Nanobody mutations against a carrier domain-containing protein

The site on this carrier domain-containing protein from Actinomycetes posed a mixed chemical problem: its aspartates needed polar partners, while the phenylalanines beside them offered nonpolar surface to cover. All structures and binding outcomes described here were computed, not measured.

Target sequence: MDRTIHAQVLDIVREALRLDDFDPAWDFFDLGADSLTVVRIVELVRDRCGADVWITDAFDAPDVDAFAELAATRGPAADGNSAPAPVDAP

Starting nanobody: QVQLVESGGGLVQAGGSLRLSCAVSGRTFSANAMGWFRQAPGKEREFVATIWLRPGFTLYADSVKGRFTISRDTAKNMVFLQMNSLKIEDTALYYCAVRLRGSSGYSYEEEAYHYWGQGTQVTVSS

Predicted complex (target, then binder):
């Protein structure tokens, strides 16, 4: 797949919420997600994009776009960045 | 602007229980999480518990897991901390705080919280 991680995340969100299109400036819960759907989105982003994100990243993100940008900074970079981004829940 | 008033602190014997309350007033529709923090004498303030107002998910510091429960009453704009099996080490000034959507930092970090109450003292004796 020759898409950015940001674009892949938006596709995952669209798929998980069964939306034709959506405004990424809305948060997950304004788009109709419940907590289990958000957990599934995070799992898919980790699995498909290799991004080092956690459910607390999604819950604290102001909107879907901010979460997608965060994931893009924590994925396998094109230059071989393999170090996980620092993100933890206590 | 948001105002927070904690209550429910007091003196309790080890093994006992207390329930802290936090009454929240003002403009709260931009709040995304509410948390409890505590500060023991001579120590830095530390995370205790948080609840995300949407979707109601909760997170606890390891030191209180299984003993403390955070909850809220949306209709009354209140947040609670039920503290069971209290230990001497739980002695501290307990603060309620509100995190606004878009704040820097995570809901388990005190620097992410914009509004704070004055605190309520919990003292656990042997």
């Amino acid at each position: 797949m020759d898409r950015t991680i940001h674009a892949q995340v938006l596709d995952i969100v669209r798929e998980a919420l069964r939306l034709d299109d959506f405004d990424p400036a809305w948060d997950f819960f304004d788009l109709g997600a419940d907590s289990l759907t958000v957990v599934r989105i995070v799992e898919l982003v980790r699995d498909r994009c290799g991004a080092d994100v956690w459910i607390t990243d999604a819950f604290d993100a102001p909107d879907v776009d901010a979460f997608a940008e965060l994931a893009a900074t924590r994925g396998p970079a094109a230059d071989g960045n393999s170090a996980p981004a620092p993100v933890d829940a206590p | 602007q948001v105002q927070l008033v904690e209550s429910g602190g007091g003196l309790v014997q080890a093994g006992g229980s207390l329930r802290l309350s936090c009454a929240v007033s003002g403009r709260t529709f931009s709040a995304n999480a509410m948390g409890w923090f505590r500060q023991a004498p001579g120590k830095e303030r530390e995370f205790v518990a948080t609840i995300w107002l949407r979707p109601g998910f909760t997170l606890y510091a390891d030191s209180v897991k299984g003993r403390f429960t955070i909850s809220r009453d949306t209709a009354k704009n209140m947040v609670f901390l039920q503290m069971n099996s209290l230990k001497i080490e739980d002695t501290a000034l307990y603060y309620c705080a509100v995190r606004l959507r878009g704040s820097s930092g995570y809901s388990y970090e005190e620097e992410a919280y914009h509004y704070w109450g004055q605190g309520t003292q919990v003292t656990v004796s042997s």

Residues are numbered sequentially along each chain, not by an antibody scheme. In the starting model, the binder's CDR2 loop lay against target F29 and F59, while CDR3 reached target D57, D60 and the C-terminal tail. Each design was compared with the parent sequence, meaning the best one up to that point.

1. P55R/Y108F made predicted binding much weaker. In CDR2, binder P55 had rested against target F29, S35 and F59, while in CDR3, Y108 had hydrogen-bonded to the backbone of target D88. No reliable pose emerged. Arginine may have crowded the aromatic patch, or the missing tyrosine hydroxyl may have mattered.

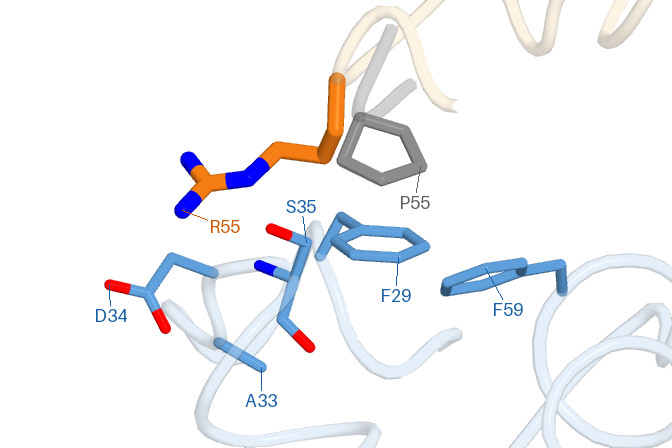
P55R is laid onto the parent pose near target F29, S35 and F59, with the old side chain gray, the new one orange and target residues blue. In every panel, a dashed line is a polar contact in that particular model; the text counts only contacts that most of the models share.

2. Y106I/S107D ranked far lower than the parent sequence. Binder Y106 had hydrogen-bonded to target D57 and R74, and its CDR3 neighbor S107 had held target D60 through both backbone and side chain. The variant could not be placed with confidence. Repulsion between the new aspartate and D60 was plausible, although neither mutation was isolated.

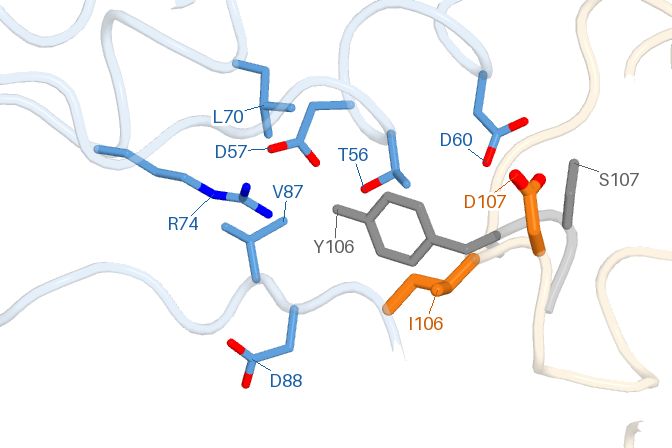
Y106I/S107D is overlaid on the parent pose beside target D57, D60 and R74.

3. With L59M, predicted affinity was essentially unchanged, and the parent sequence was retained. This CDR2 side chain exchanged contact with target P90 for contact with T56, while binder R101 stopped touching target P62. One flexible nonpolar residue apparently served about as well as another.

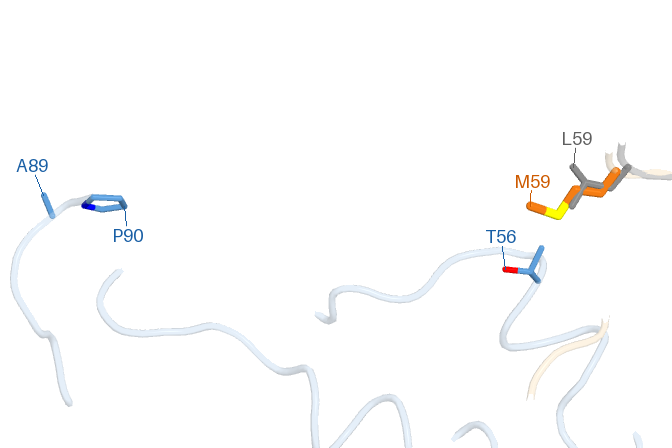
L59M is shown with target T56, A89 and P90.

4. Y106T ranked about level with the parent sequence and was not kept. Threonine gave up the hydrogen bonds to target D57 and R74 and only grazed D60. Those bonds therefore seemed to add little, which pointed toward S107D in design 2 without clearing isoleucine.

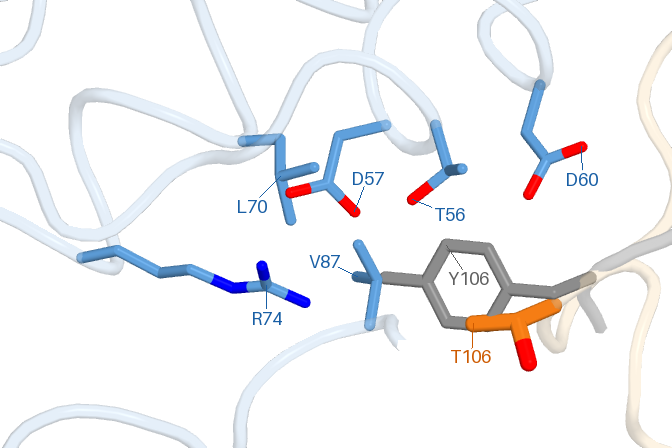
Y106T is shown among target D57, D60 and R74.

5. F57E increased predicted affinity and entered the parent sequence. The CDR2 phenylalanine had leaned on target I55 and F59. Glutamate kept the F59 contact and hydrogen-bonded to target S35, while binder L59 gained contact with target V87. A side chain with a nonpolar stem and a polar tip may have suited this boundary between a ring and a hydroxyl.

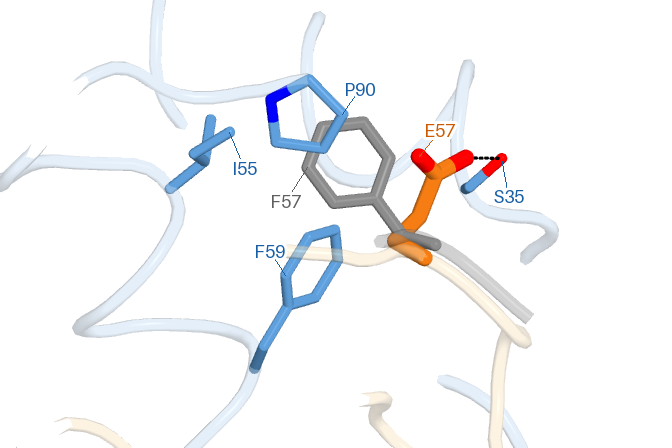
F57E appears beside target S35, I55 and F59.

6. P55A was expected to be a much weaker binder. Proline had contacted target F29, S35 and F59, and the alanine variant had no dependable pose. In this sequence, the ring's packing or its restraint of the CDR2 backbone may have been needed.

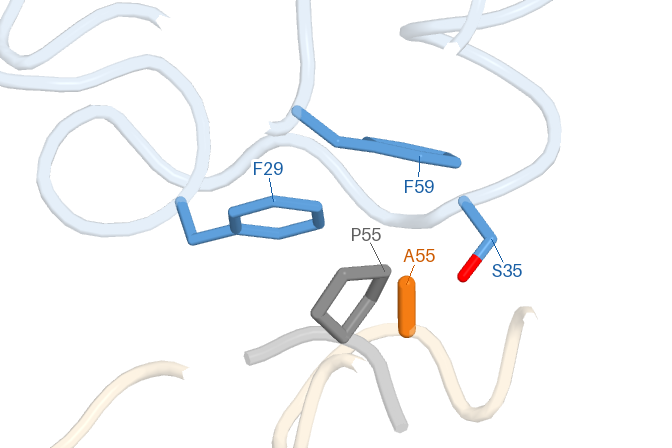
P55A is shown with target F29, S35 and F59.

7. Predicted affinity decreased sharply with W52R/R101S. In CDR2, binder W52 had covered target T56, F59 and D60 and hydrogen-bonded to D60; in CDR3, R101 had bonded to the backbone of target P62. The new contacts were uncertain. Losing the broad indole surface was a likely cost, but could not be separated from the second mutation.

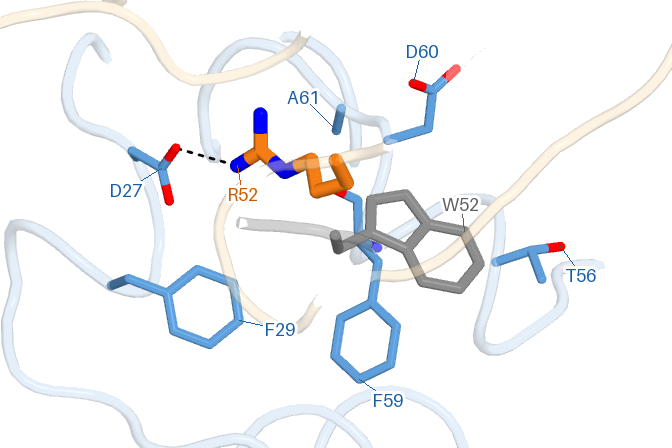
W52R is shown near target T56, F59 and D60.

8. S107P ranked far lower. Serine had engaged target D60 through its backbone and hydroxyl, and no convincing complex was predicted after the change. Proline has neither an amide hydrogen nor a hydroxyl to offer a carboxylate, and it may also have distorted CDR3.

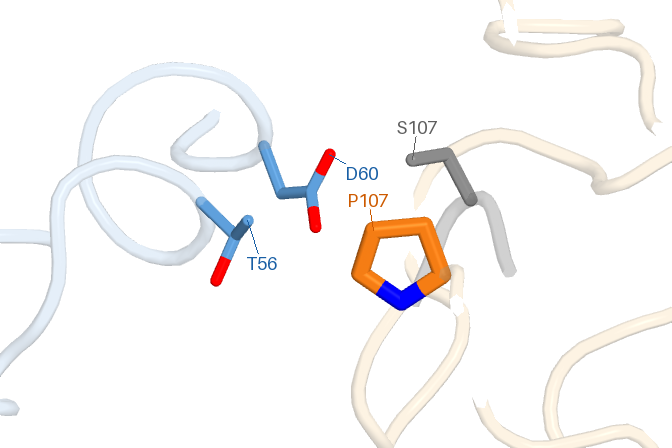
S107P appears next to target T56 and D60.

9. For L59S/S107D, predicted binding was much weaker. Binder L59 had touched target V87, and binder S107 had bonded to target D60; the variant's pose was unresolved. This second setback involving S107D fitted repulsion between carboxylates, although losing leucine could have contributed.

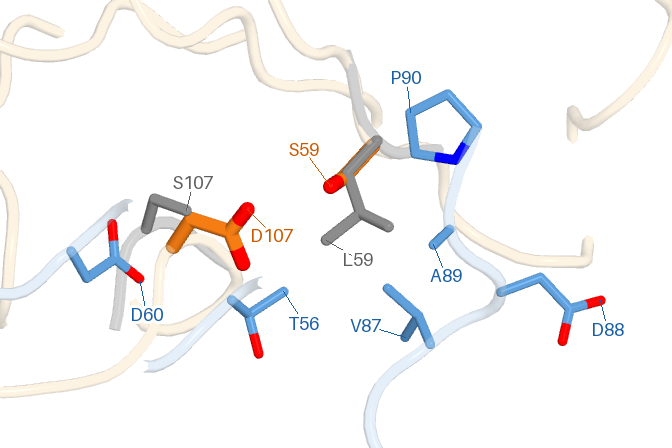
L59S/S107D is laid onto the parent pose near target D60 and V87.

10. P55S greatly decreased predicted affinity. Proline's packing against target F29, S35 and F59 gave way to no trustworthy arrangement. Like alanine in design 6, serine was smaller and less constrained, and its hydroxyl apparently did not compensate.

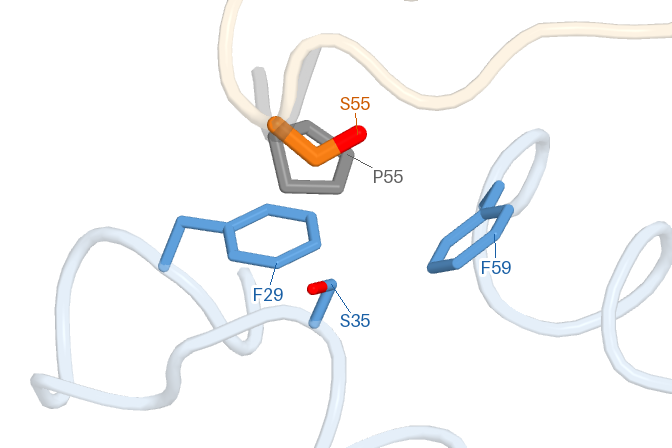
P55S is superimposed on the parent pose with target F29, S35 and F59.

11. E57S/T58L was expected to be a far weaker binder. Binder E57 had bonded to target S35 and lain against F59, whereas binder T58 had scarcely reached target P90. With the new pose uncertain, either a serine too short for those contacts or a leucine that disturbed CDR2 could have been responsible.

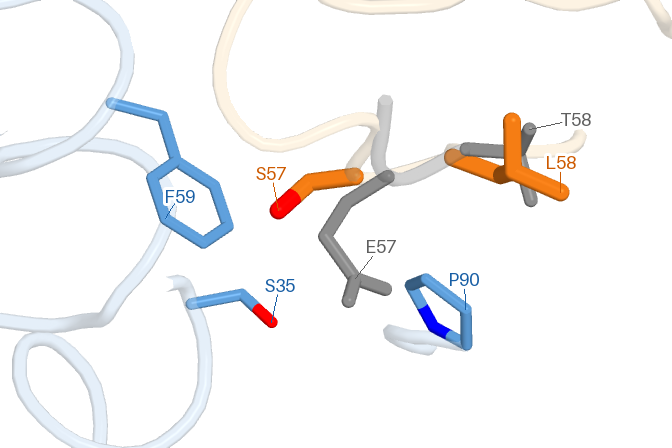
E57S/T58L is overlaid on the parent pose beside target S35, F59 and P90.

12. L59Y/Y108H had much lower predicted affinity. In the parent sequence, binder L59 met target V87 and binder Y108 met target T56. The variant was not reliably positioned. Added bulk at 59 or a smaller, more polar ring at 108 might have upset this packing.

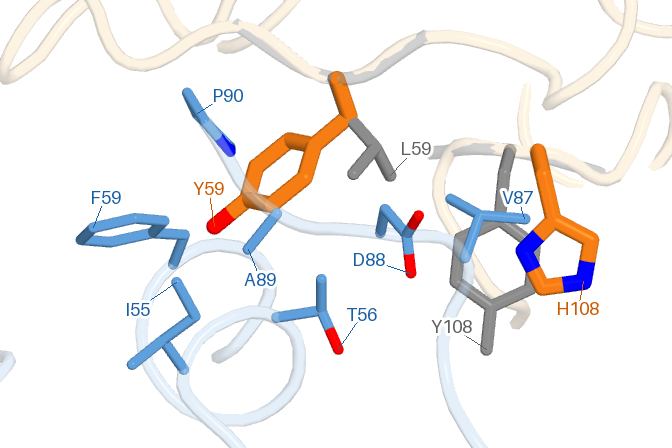
L59Y/Y108H is laid onto the parent pose near target T56, V87 and P90.

13. L59I/R99K made predicted binding much stronger, and both mutations were carried forward. Isoleucine lost leucine's contact with target V87 and found no steady replacement. In CDR3, lysine kept arginine's salt bridge to target D60 without its packing, and binder N32 in CDR1 gained a hydrogen bond to D60. The slimmer lysine perhaps made room for N32, although this pair alone could not assign credit. The gain came despite binder K65 losing a salt bridge to target D88 and binder R101 losing its packing against target P62.

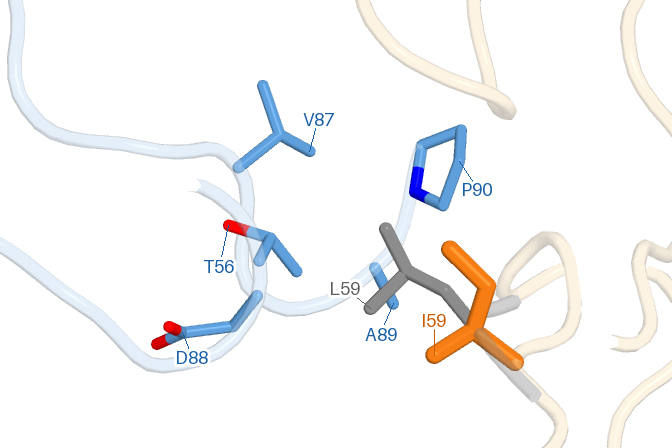
L59I is shown with target T56, V87 and P90.

14. E57Q/Y108R ranked far lower than the new parent sequence. Binder E57 had hydrogen-bonded to target S35, and binder Y108 had nestled against target T56, V87 and P90. No credible pose was obtained. Because glutamine can still form hydrogen bonds, replacing the aromatic ring with a charge seemed the likelier cause, though this remained unproven.

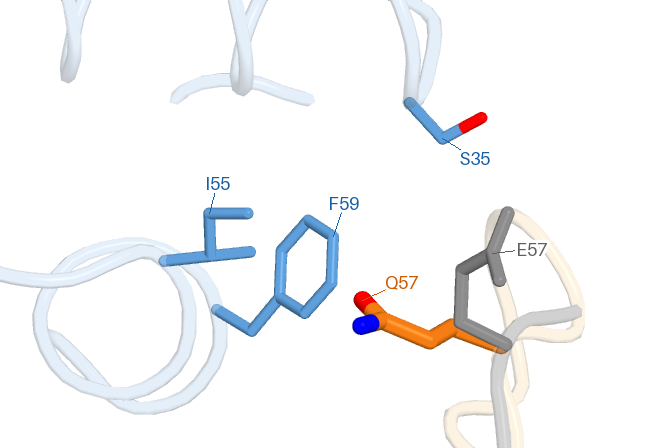
E57Q is superimposed on the parent pose beside target S35, I55 and F59.

15. With P55A/I59L, predicted affinity was higher, and this became the parent sequence. Alanine kept contact with target F29 and F59, and its backbone hydrogen-bonded to target S35, plausibly through the amide hydrogen that proline lacks. Binder E57 let go of S35, binder Y108 left target T56, and the restored leucine, like isoleucine, made no lasting contact. This sequence differed from design 6 only by R99K, so lysine appeared to make alanine acceptable. The contacts did not show how.

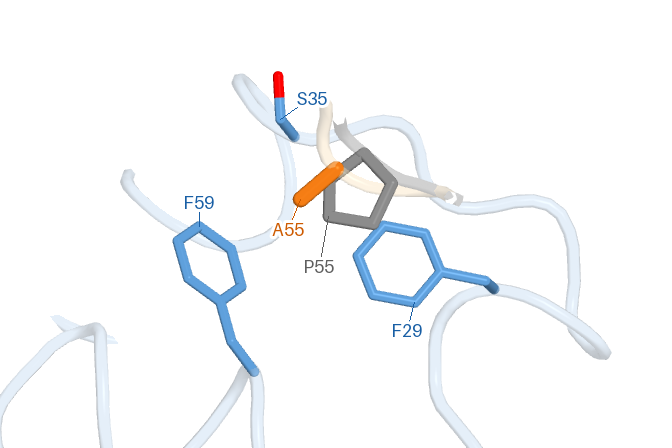
P55A appears among target F29, S35 and F59.

16. Y108I decreased predicted affinity steeply. Tyrosine had rested on target V87, and the isoleucine variant lacked a well-defined pose. That modest contact did not explain so large a loss; the flat ring may also have supported the shape of CDR3.

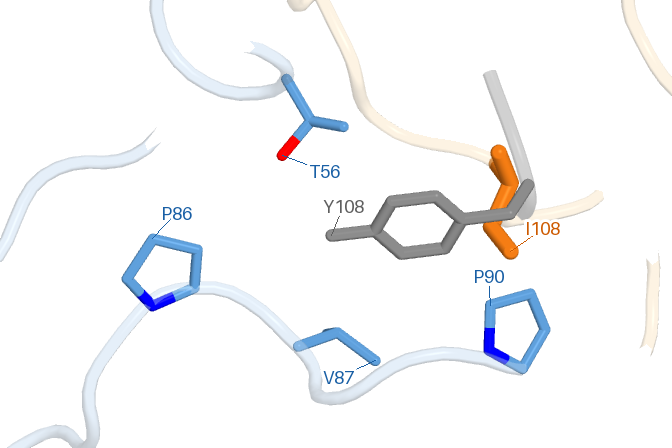
Y108I is laid onto the parent pose near target T56, V87 and P90.

Design 15 was the best overall. It carried P55A/F57E/R99K relative to the starting nanobody, ranked far higher than it, and had a confidently predicted interface.

Final nanobody: QVQLVESGGGLVQAGGSLRLSCAVSGRTFSANAMGWFRQAPGKEREFVATIWLRAGETLYADSVKGRFTISRDTAKNMVFLQMNSLKIEDTALYYCAVKLRGSSGYSYEEEAYHYWGQGTQVTVSS

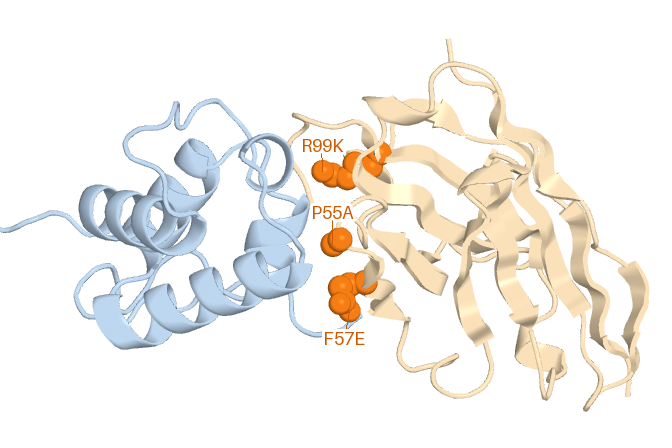
The whole final complex is shown with the target pale blue, the binder pale orange and the side chains that differ from the start as orange spheres.

The predictions favored a binder that surrounded target D60 with a lysine at 99 and hydrogen bond donors at N32, W52 and S107. Binder R54, never varied, paired with target D27 and D30. Target F29 and F59 were covered by binder W52, R54, a compact residue at 55 and glutamate at 57. Proline served at 55 with either basic residue at 99, whereas alanine did well only alongside lysine. Tyrosine was preferred at binder 108, while threonine at 106 and leucine, isoleucine or methionine at 59 were tolerated.

The predictions disfavored proline at binder 107, isoleucine at 108 and, at least alongside R99, serine at 55. On the less direct evidence of paired mutations, they also argued against an acid at 107, arginine at 52 or 55, and the other replacements tried for Y108.